Interviewer: The target is a ubiquitin-like domain-containing protein from Gnathostomata.

Its sequence is: MGKIYQVIVLGMKGEKLSIDVAQSEKEFNETTVLILKRKVLERIPGAELGNEPEELRLLFANKQLEDEKILSHYEIRDKSSIMLVVRLPGGTGAQ

The starting minibinder is: SEELKQEVLALLKIFVEYAVKYYKKLKKLSKNKRKIRILKRYIILAKRAIKNEDIARVFIVYTKFIDLALEVEEEIEADENQ

Co-folded model of the target and the binder:
Amino acid sequence: MGKIYQVIVLGMKGEKLSIDVAQSEKEFNETTVLILKRKVLERIPGAELGNEPEELRLLFANKQLEDEKILSHYEIRDKSSIMLVVRLPGGTGAQ
Amino acid sequence: SEELKQEVLALLKIFVEYAVKYYKKLKKLSKNKRKIRILKRYIILAKRAIKNEDIARVFIVYTKFIDLALEVEEEIEADENQ
Repeated sequence: MGKIYQVIVLGMKGEKLSIDVAQSEKEFNETTVLILKRKVLERIPGAELGNEPEELRLLFANKQLEDEKILSHYEIRDKSSIMLVVRLPGGTGAQ
Repeated sequence: SEELKQEVLALLKIFVEYAVKYYKKLKKLSKNKRKIRILKRYIILAKRAIKNEDIARVFIVYTKFIDLALEVEEEIEADENQ
């Protein structure tokens, strides 16, 4: 009946998640990155990852997405692909 | 799961194509030739990781590319404000 607007989130372990964002283009365009991150966390197995929204990094078209910006600011459209990078404290330099 | 792997790799190739365009923009604007050379190396490594179907390595190298590219962009903006 109504169209569901989605983004595709790609994870480091080869995940491909279709995230339902909105049922109208206006609602989709006005969705904040923070709201999107919360929706991503609803789909991730929580106990295994345990991440807070602010610890997620979303990358689209060479840009790191800022929590307060809306999706249309980045020209993200229905079914756009977004890379998810999970920030790991002190994980750099591991052998 | 092989089908999913190939779909993810195809999408990651598009991100690397974006990185190539971004690199070319930064190369024209930046005075920091060492960082520009490292950015190019990250693109080469990301393409190699895609050919090796090493998704985790693509994410690692692409993230390093973005972090360094953001540093370069900040340096360009600082130079423009002098």

All structures and binding changes discussed here are computational predictions, not observations.

In what direction, if any, would p.Phe15Met in the binder move binding?

Designer: It is predicted to stay put, so the starting design remains the baseline. In the binder's first helix, Phe15 lies against the target's Phe60, Ser81, Ile82 and Met83. Methionine keeps all but Phe60, while binder Ile55 gains target Met12 and binder Phe59 gains target Leu84, perhaps offsetting the loss.

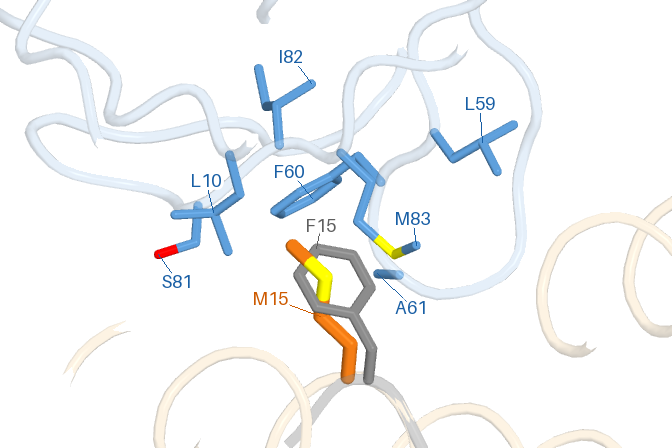
The p.Phe15Met site, with the old side chain gray, the new one orange, and target residues including Phe60, Ser81 and Met83 blue. Dashes in these pictures mark polar contacts in a single prediction; some don't hold up in repeat predictions, and the text doesn't count them.

Interviewer: Does p.Tyr22Arg hurt or help?

Designer: It hurts predicted binding badly. Tyr22, further along the first helix, rests against the target's Asn62, whereas the arginine mutant cannot be placed reliably on the target. A flexible, charged chain may be a poor replacement for the ring's flat face.

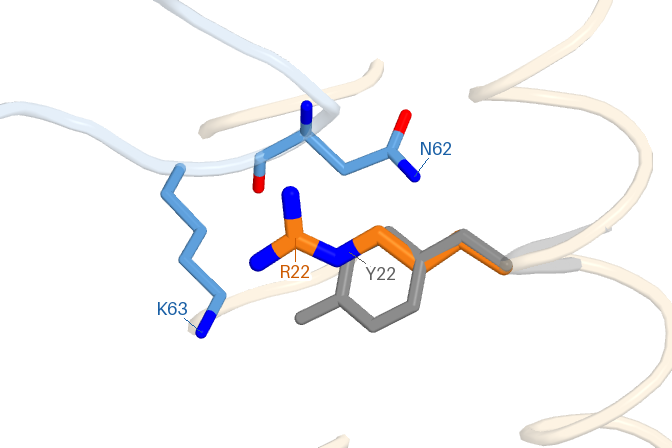
The p.Tyr22Arg mutant laid onto the baseline's pose, near target Asn62 and Lys63.

Interviewer: Does p.Phe59Tyr show enhanced affinity over the baseline?

Designer: No, predicted affinity is diminished. Phe59, in the binder's third helix, fits against the target's Leu10, Gly11, Met12 and Met83. Tyrosine leaves the binding arrangement uncertain, possibly because its hydroxyl is costly to bury in such a nonpolar patch.

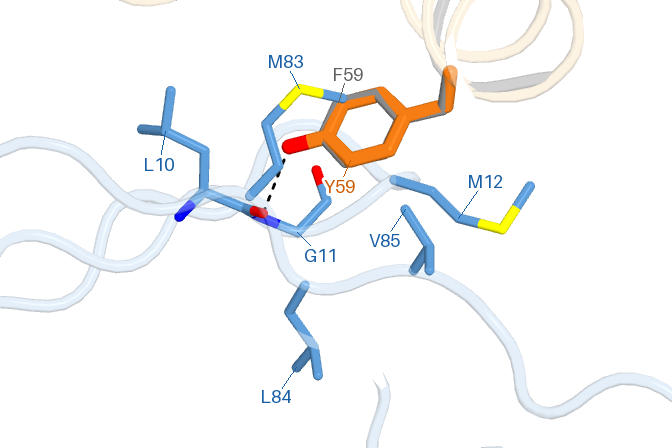
The p.Phe59Tyr substitution beside target Leu10, Gly11, Met12 and Met83.

Interviewer: What is the expected consequence of p.Leu4Phe?

Designer: Decline. Leu4, early in the first helix, leans on the target's Lys16, presumably along its hydrocarbon stem. A rigid ring may fit less well there, but the mutant has no dependable bound structure to show why.

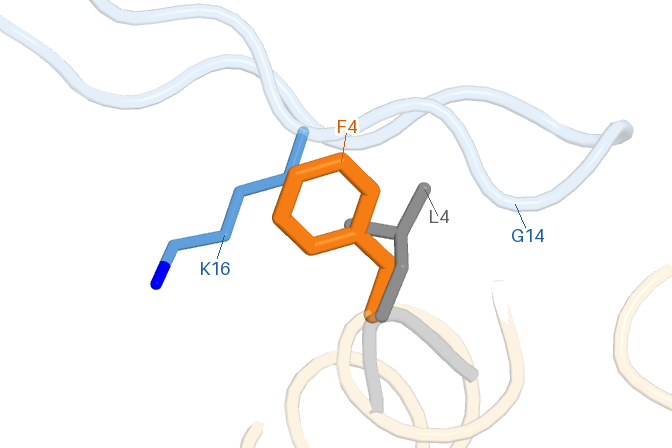
The p.Leu4Phe substitution with target Gly14 and Lys16.

Interviewer: Give a verdict on p.Phe59Met: tighter, looser or the same?

Designer: Looser, by prediction, and the binder's placement becomes unclear. Methionine is still hydrophobic, so the target patch around Leu10, Met12 and Met83 seems to need the shape of phenylalanine as well as its greasiness.

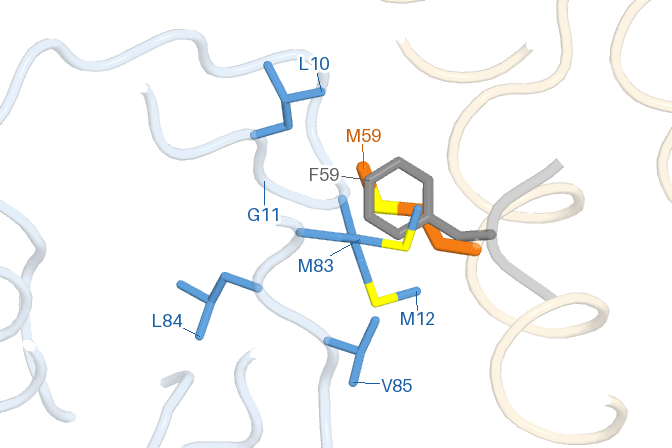
The p.Phe59Met substitution among target Leu10, Met12 and Met83.

Interviewer: Which way would p.Leu12Phe move binding?

Designer: Sharply downward in the model. Leu12 in the first helix touches the target's Met83, and with phenylalanine no convincing complex emerges. The space may suit a leucine but be too tight for a ring.

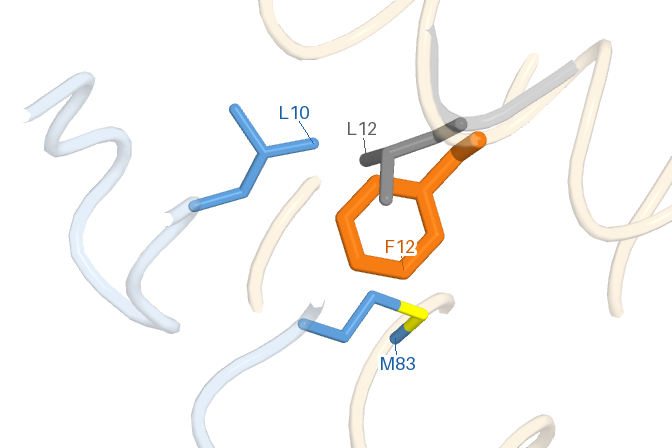
The p.Leu12Phe mutant laid onto the baseline's pose, beside target Leu10 and Met83.

Interviewer: Say whether p.Phe15Gln hurts or helps.

Designer: It helps predicted binding, and this mutant becomes the baseline. Glutamine gives up the ring's contacts with target Phe60 and Ile82, keeps Met83, and hydrogen-bonds to the backbone of target Ala61 and Ser81. Binder Leu12 also reaches target Leu10. The likely advantage is that an amide can satisfy backbone polar groups, which neither phenylalanine nor methionine does here.

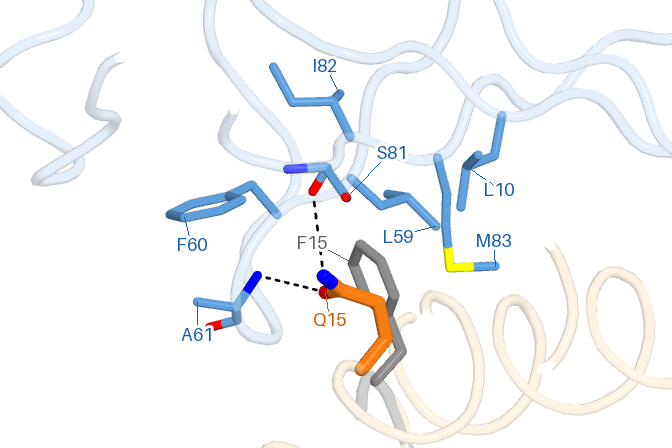
The p.Phe15Gln substitution with target Phe60, Ala61, Ser81 and Met83.

Interviewer: Is affinity enhanced when p.Phe59Ala is added to that baseline?

Designer: No, computed affinity is greatly diminished, and the binder has no well-defined position. A methyl group cannot span the target surface from Leu10 and Met12 to Met83 as the ring does, so an anchor is probably lost.

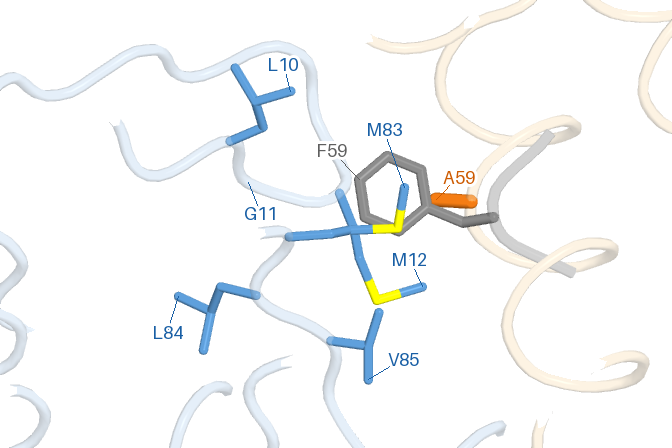
The p.Phe59Ala substitution facing target Leu10, Gly11, Met12 and Met83.

Interviewer: Describe the predicted effect of p.Tyr18Ala.

Designer: Improvement, so Ala18 joins Gln15 in the baseline. In the first helix, Tyr18 lies against target Ala61 and has a backbone hydrogen bond with target Asn62. Alanine only grazes Asn62, so the contacts do not explain the gain. The bulky ring might hinder a close fit to this target loop.

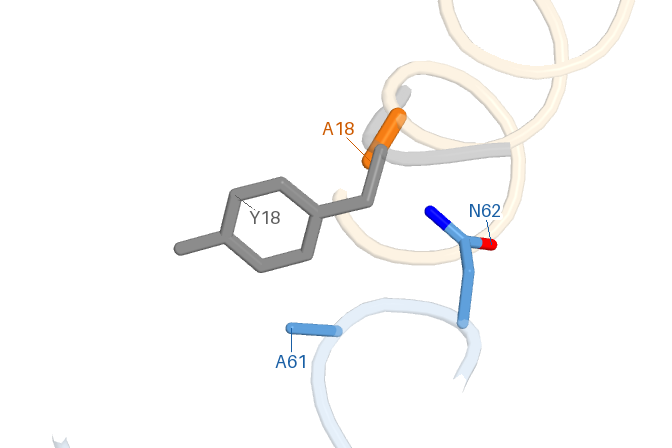
The p.Tyr18Ala substitution beside target Ala61 and Asn62.

Interviewer: On this baseline, is p.Phe59Tyr tighter, looser or the same?

Designer: Much looser, the model says. Phenylalanine still covers the target's Leu10, Gly11, Met12 and Met83, and tyrosine again gives no trustworthy arrangement. The changes in the first helix apparently do nothing to accommodate the hydroxyl.

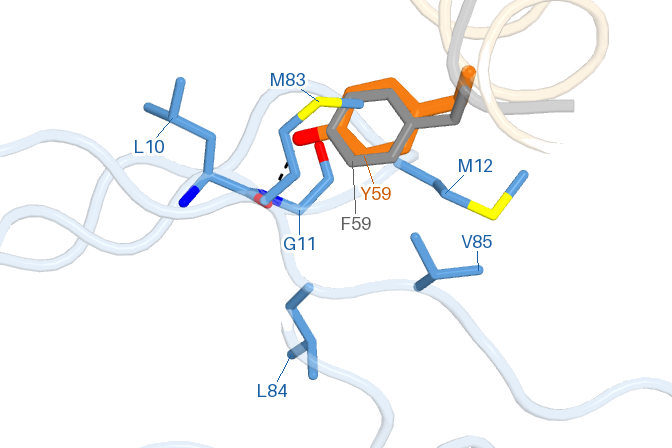
The p.Phe59Tyr substitution with target Leu10, Met12, Met83 and their neighbors.

Interviewer: In what direction, if any, does p.Leu12Tyr take binding?

Designer: Steeply downward, by prediction. Binder Leu12 now touches both Leu10 and Met83 of the target, while the mutant's docking is unresolved. Both aromatic replacements fare poorly, which points to bulk or shape more than to the hydroxyl.

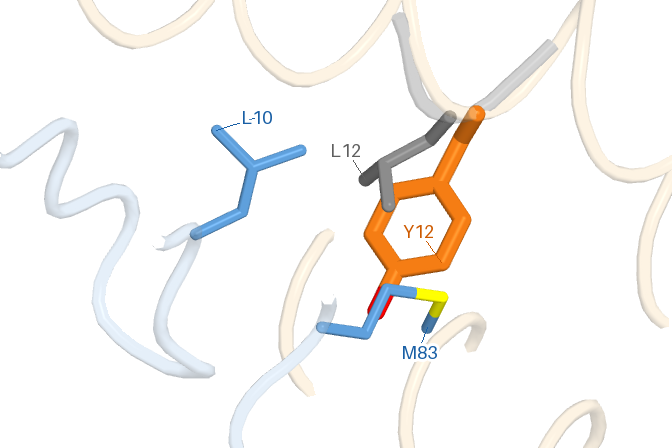
The p.Leu12Tyr mutant laid onto the baseline's pose, near target Leu10 and Met83.

Interviewer: Does p.Leu11Asn help or hurt?

Designer: It hurts modelled binding greatly. Leu11 in the first helix sits against target Leu10 and Ser81. Asparagine still touches Leu10 and hydrogen-bonds to Ser81, but binder Leu12 loses its contact with target Leu10. The new bond may not repay the loss of nonpolar surface.

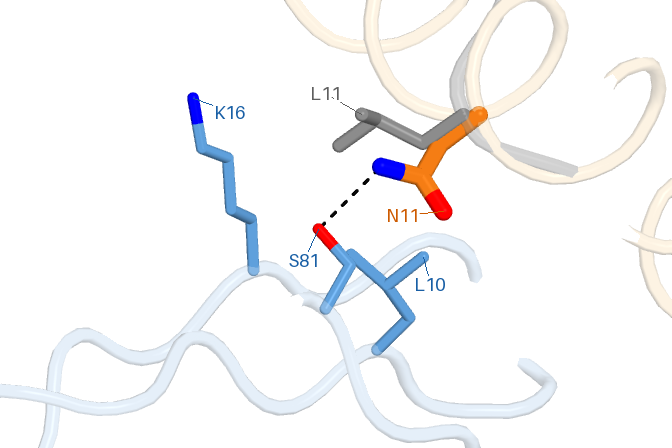
The p.Leu11Asn substitution among target Leu10, Lys16 and Ser81.

Interviewer: Does p.Leu11Glu enhance affinity over the baseline?

Designer: No, predicted affinity is comparable, and Leu11 stays. Like asparagine, glutamate touches target Leu10, hydrogen-bonds to target Ser81 and costs binder Leu12 the same contact, so contacts cannot account for the difference. Its longer chain may replace leucine better, or its charge may suit the target's nearby Lys16, though no salt bridge appears between them.

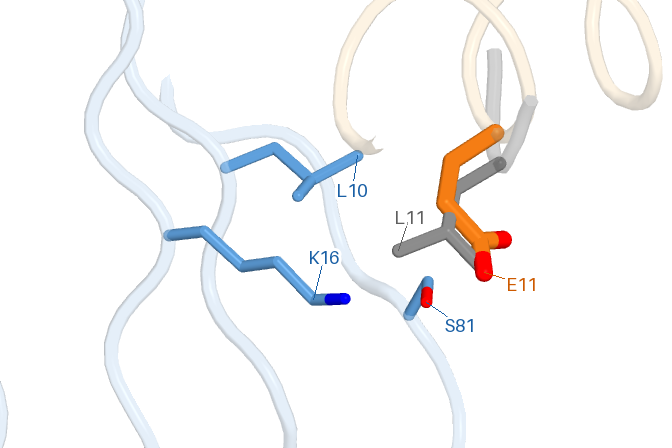
The p.Leu11Glu substitution among target Leu10, Lys16 and Ser81.

Interviewer: What verdict describes p.Tyr62Leu?

Designer: Decline, and the predicted drop is large. In the baseline, Tyr62 of the binder's third helix presses against target Leu59 and Met83 and hydrogen-bonds to target Asn62, including its backbone. Leucine retains only Met83. Binder Ile66 picks up target Leu59, but that apparently cannot replace tyrosine's combination of reach and hydrogen bonding.

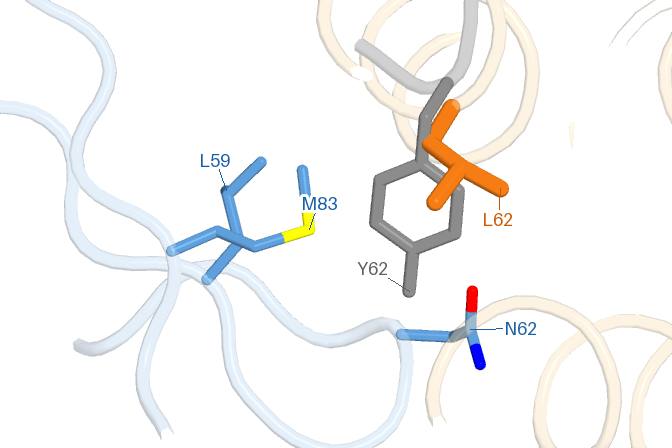
The p.Tyr62Leu substitution with target Leu59, Asn62 and Met83.

Interviewer: What is the verdict on p.Ile55Gly?

Designer: Far looser in the prediction, with no reliable bound orientation. Ile55 in the third helix covers target Gly14, whose lack of a side chain lets a neighbor approach the strand closely. Putting glycine in the binder removes that cover and may also destabilize the helix.

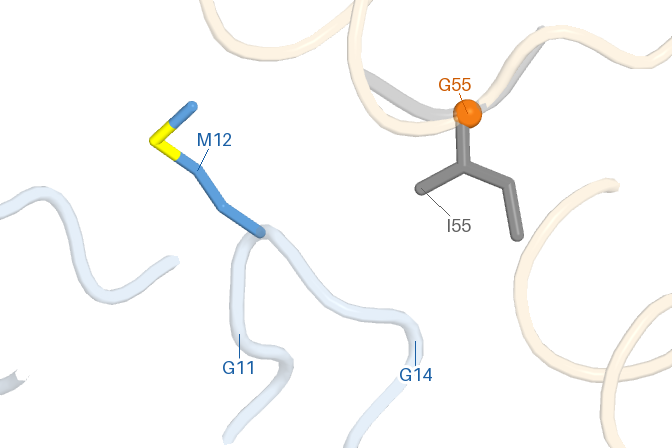
The p.Ile55Gly substitution near target Gly11, Met12 and Gly14.

Interviewer: Would p.Ala56Lys move binding either way?

Designer: It is expected to stay level, so the baseline keeps alanine. Both residues contact target Met12 from the third helix. Lysine can plausibly offer its hydrocarbon stem while leaving its charge in water.

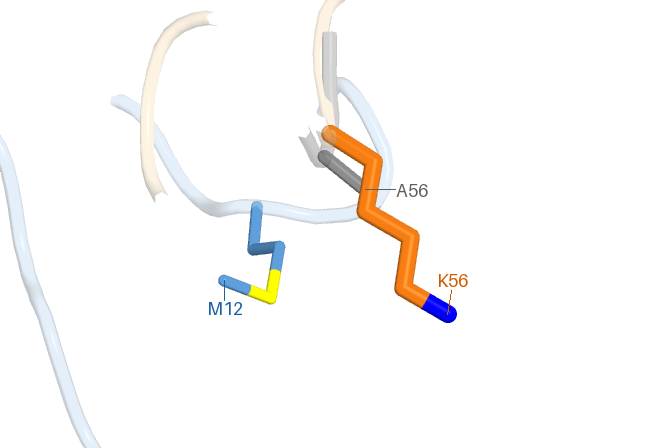
The p.Ala56Lys substitution beside target Met12.

Interviewer: Say whether p.Phe59Met hurts or helps the present baseline.

Designer: It hurts predicted binding severely. The ring's fit against target Leu10, Gly11, Met12 and Met83 again gives way to an uncertain complex. A flexible chain seems a poor stand-in for the ring in either background.

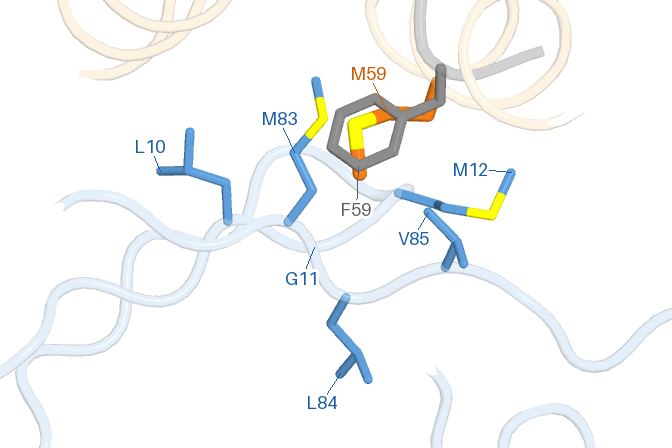
The p.Phe59Met substitution facing target Leu10, Gly11, Met12 and Met83.

Interviewer: Does the p.Leu29Lys mutant show enhanced affinity?

Designer: No, computed affinity is comparable, and the baseline is unchanged. Neither residue at this first-helix position makes lasting contact with the target, which is probably why the added charge matters little.

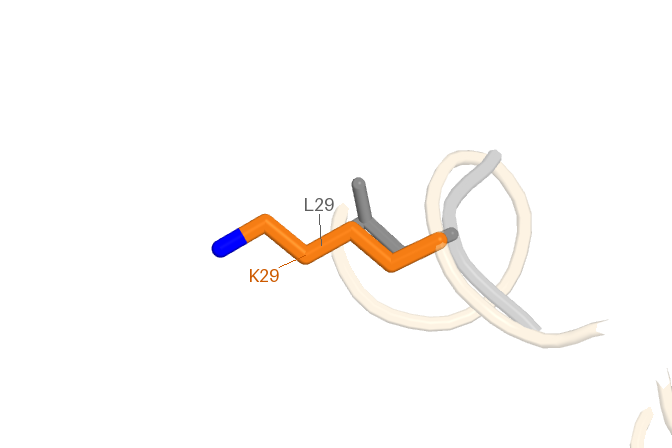
The p.Leu29Lys substitution, with no target residue close enough to be drawn.

Interviewer: Sum up the modelled consequence of p.Ala19Leu.

Designer: Improvement, and it enters the baseline. Ala19 in the first helix only brushes target Asn62, whereas leucine settles against it. Binder Ala18 now meets target Ala61, and binder Tyr62 trades its hydrogen bonding with target Asn62 for a bond to the Ala61 backbone. The benefit may come from filling space beside the loop, from those adjustments, or from both.

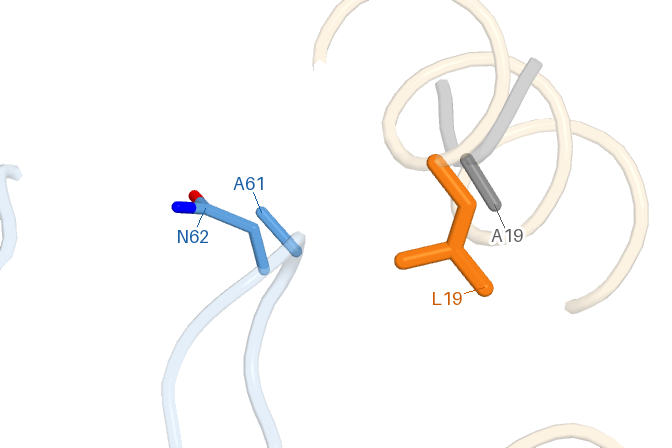
The p.Ala19Leu substitution beside target Ala61 and Asn62.

Interviewer: Which design ranks best overall?

Designer: The one carrying p.Phe15Gln + p.Tyr18Ala + p.Ala19Leu. It is predicted to bind far better than the start, with a confidently modelled interface.

Its sequence is: SEELKQEVLALLKIQVEALVKYYKKLKKLSKNKRKIRILKRYIILAKRAIKNEDIARVFIVYTKFIDLALEVEEEIEADENQ

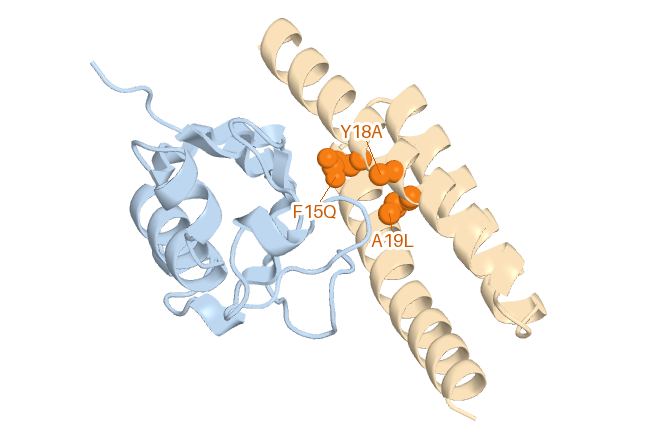
The whole final complex, with the target pale blue, the binder pale orange and the side chains of p.Phe15Gln + p.Tyr18Ala + p.Ala19Leu as orange spheres.

Interviewer: What does this target want from a binder?

Designer: The predictions favor closely fitted hydrophobic side chains over the target's Leu10, Met12, Gly14 and Met83. On the binder, that means phenylalanine at 59, leucine at 12 and isoleucine at 55, with leucine or glutamate at 11.

Around the target's Ala61 and Asn62, they favor hydrogen bonds to the backbone, supplied by binder Gln15 and Tyr62, together with a small residue at 18, leucine at 19 and tyrosine at 22. Binder Leu4 lies against target Lys16. Salt bridges join binder Glu7 to that lysine and binder Asp67 to target Arg57, although no mutant tests their value.

Binder positions 29 and 56 accept lysine without predicted gain. The predictions argue against aromatic rings at 4 or 12, asparagine at 11, arginine at 22, glycine at 55 and leucine at 62. At 59, they disfavor alanine and even the seemingly conservative tyrosine and methionine.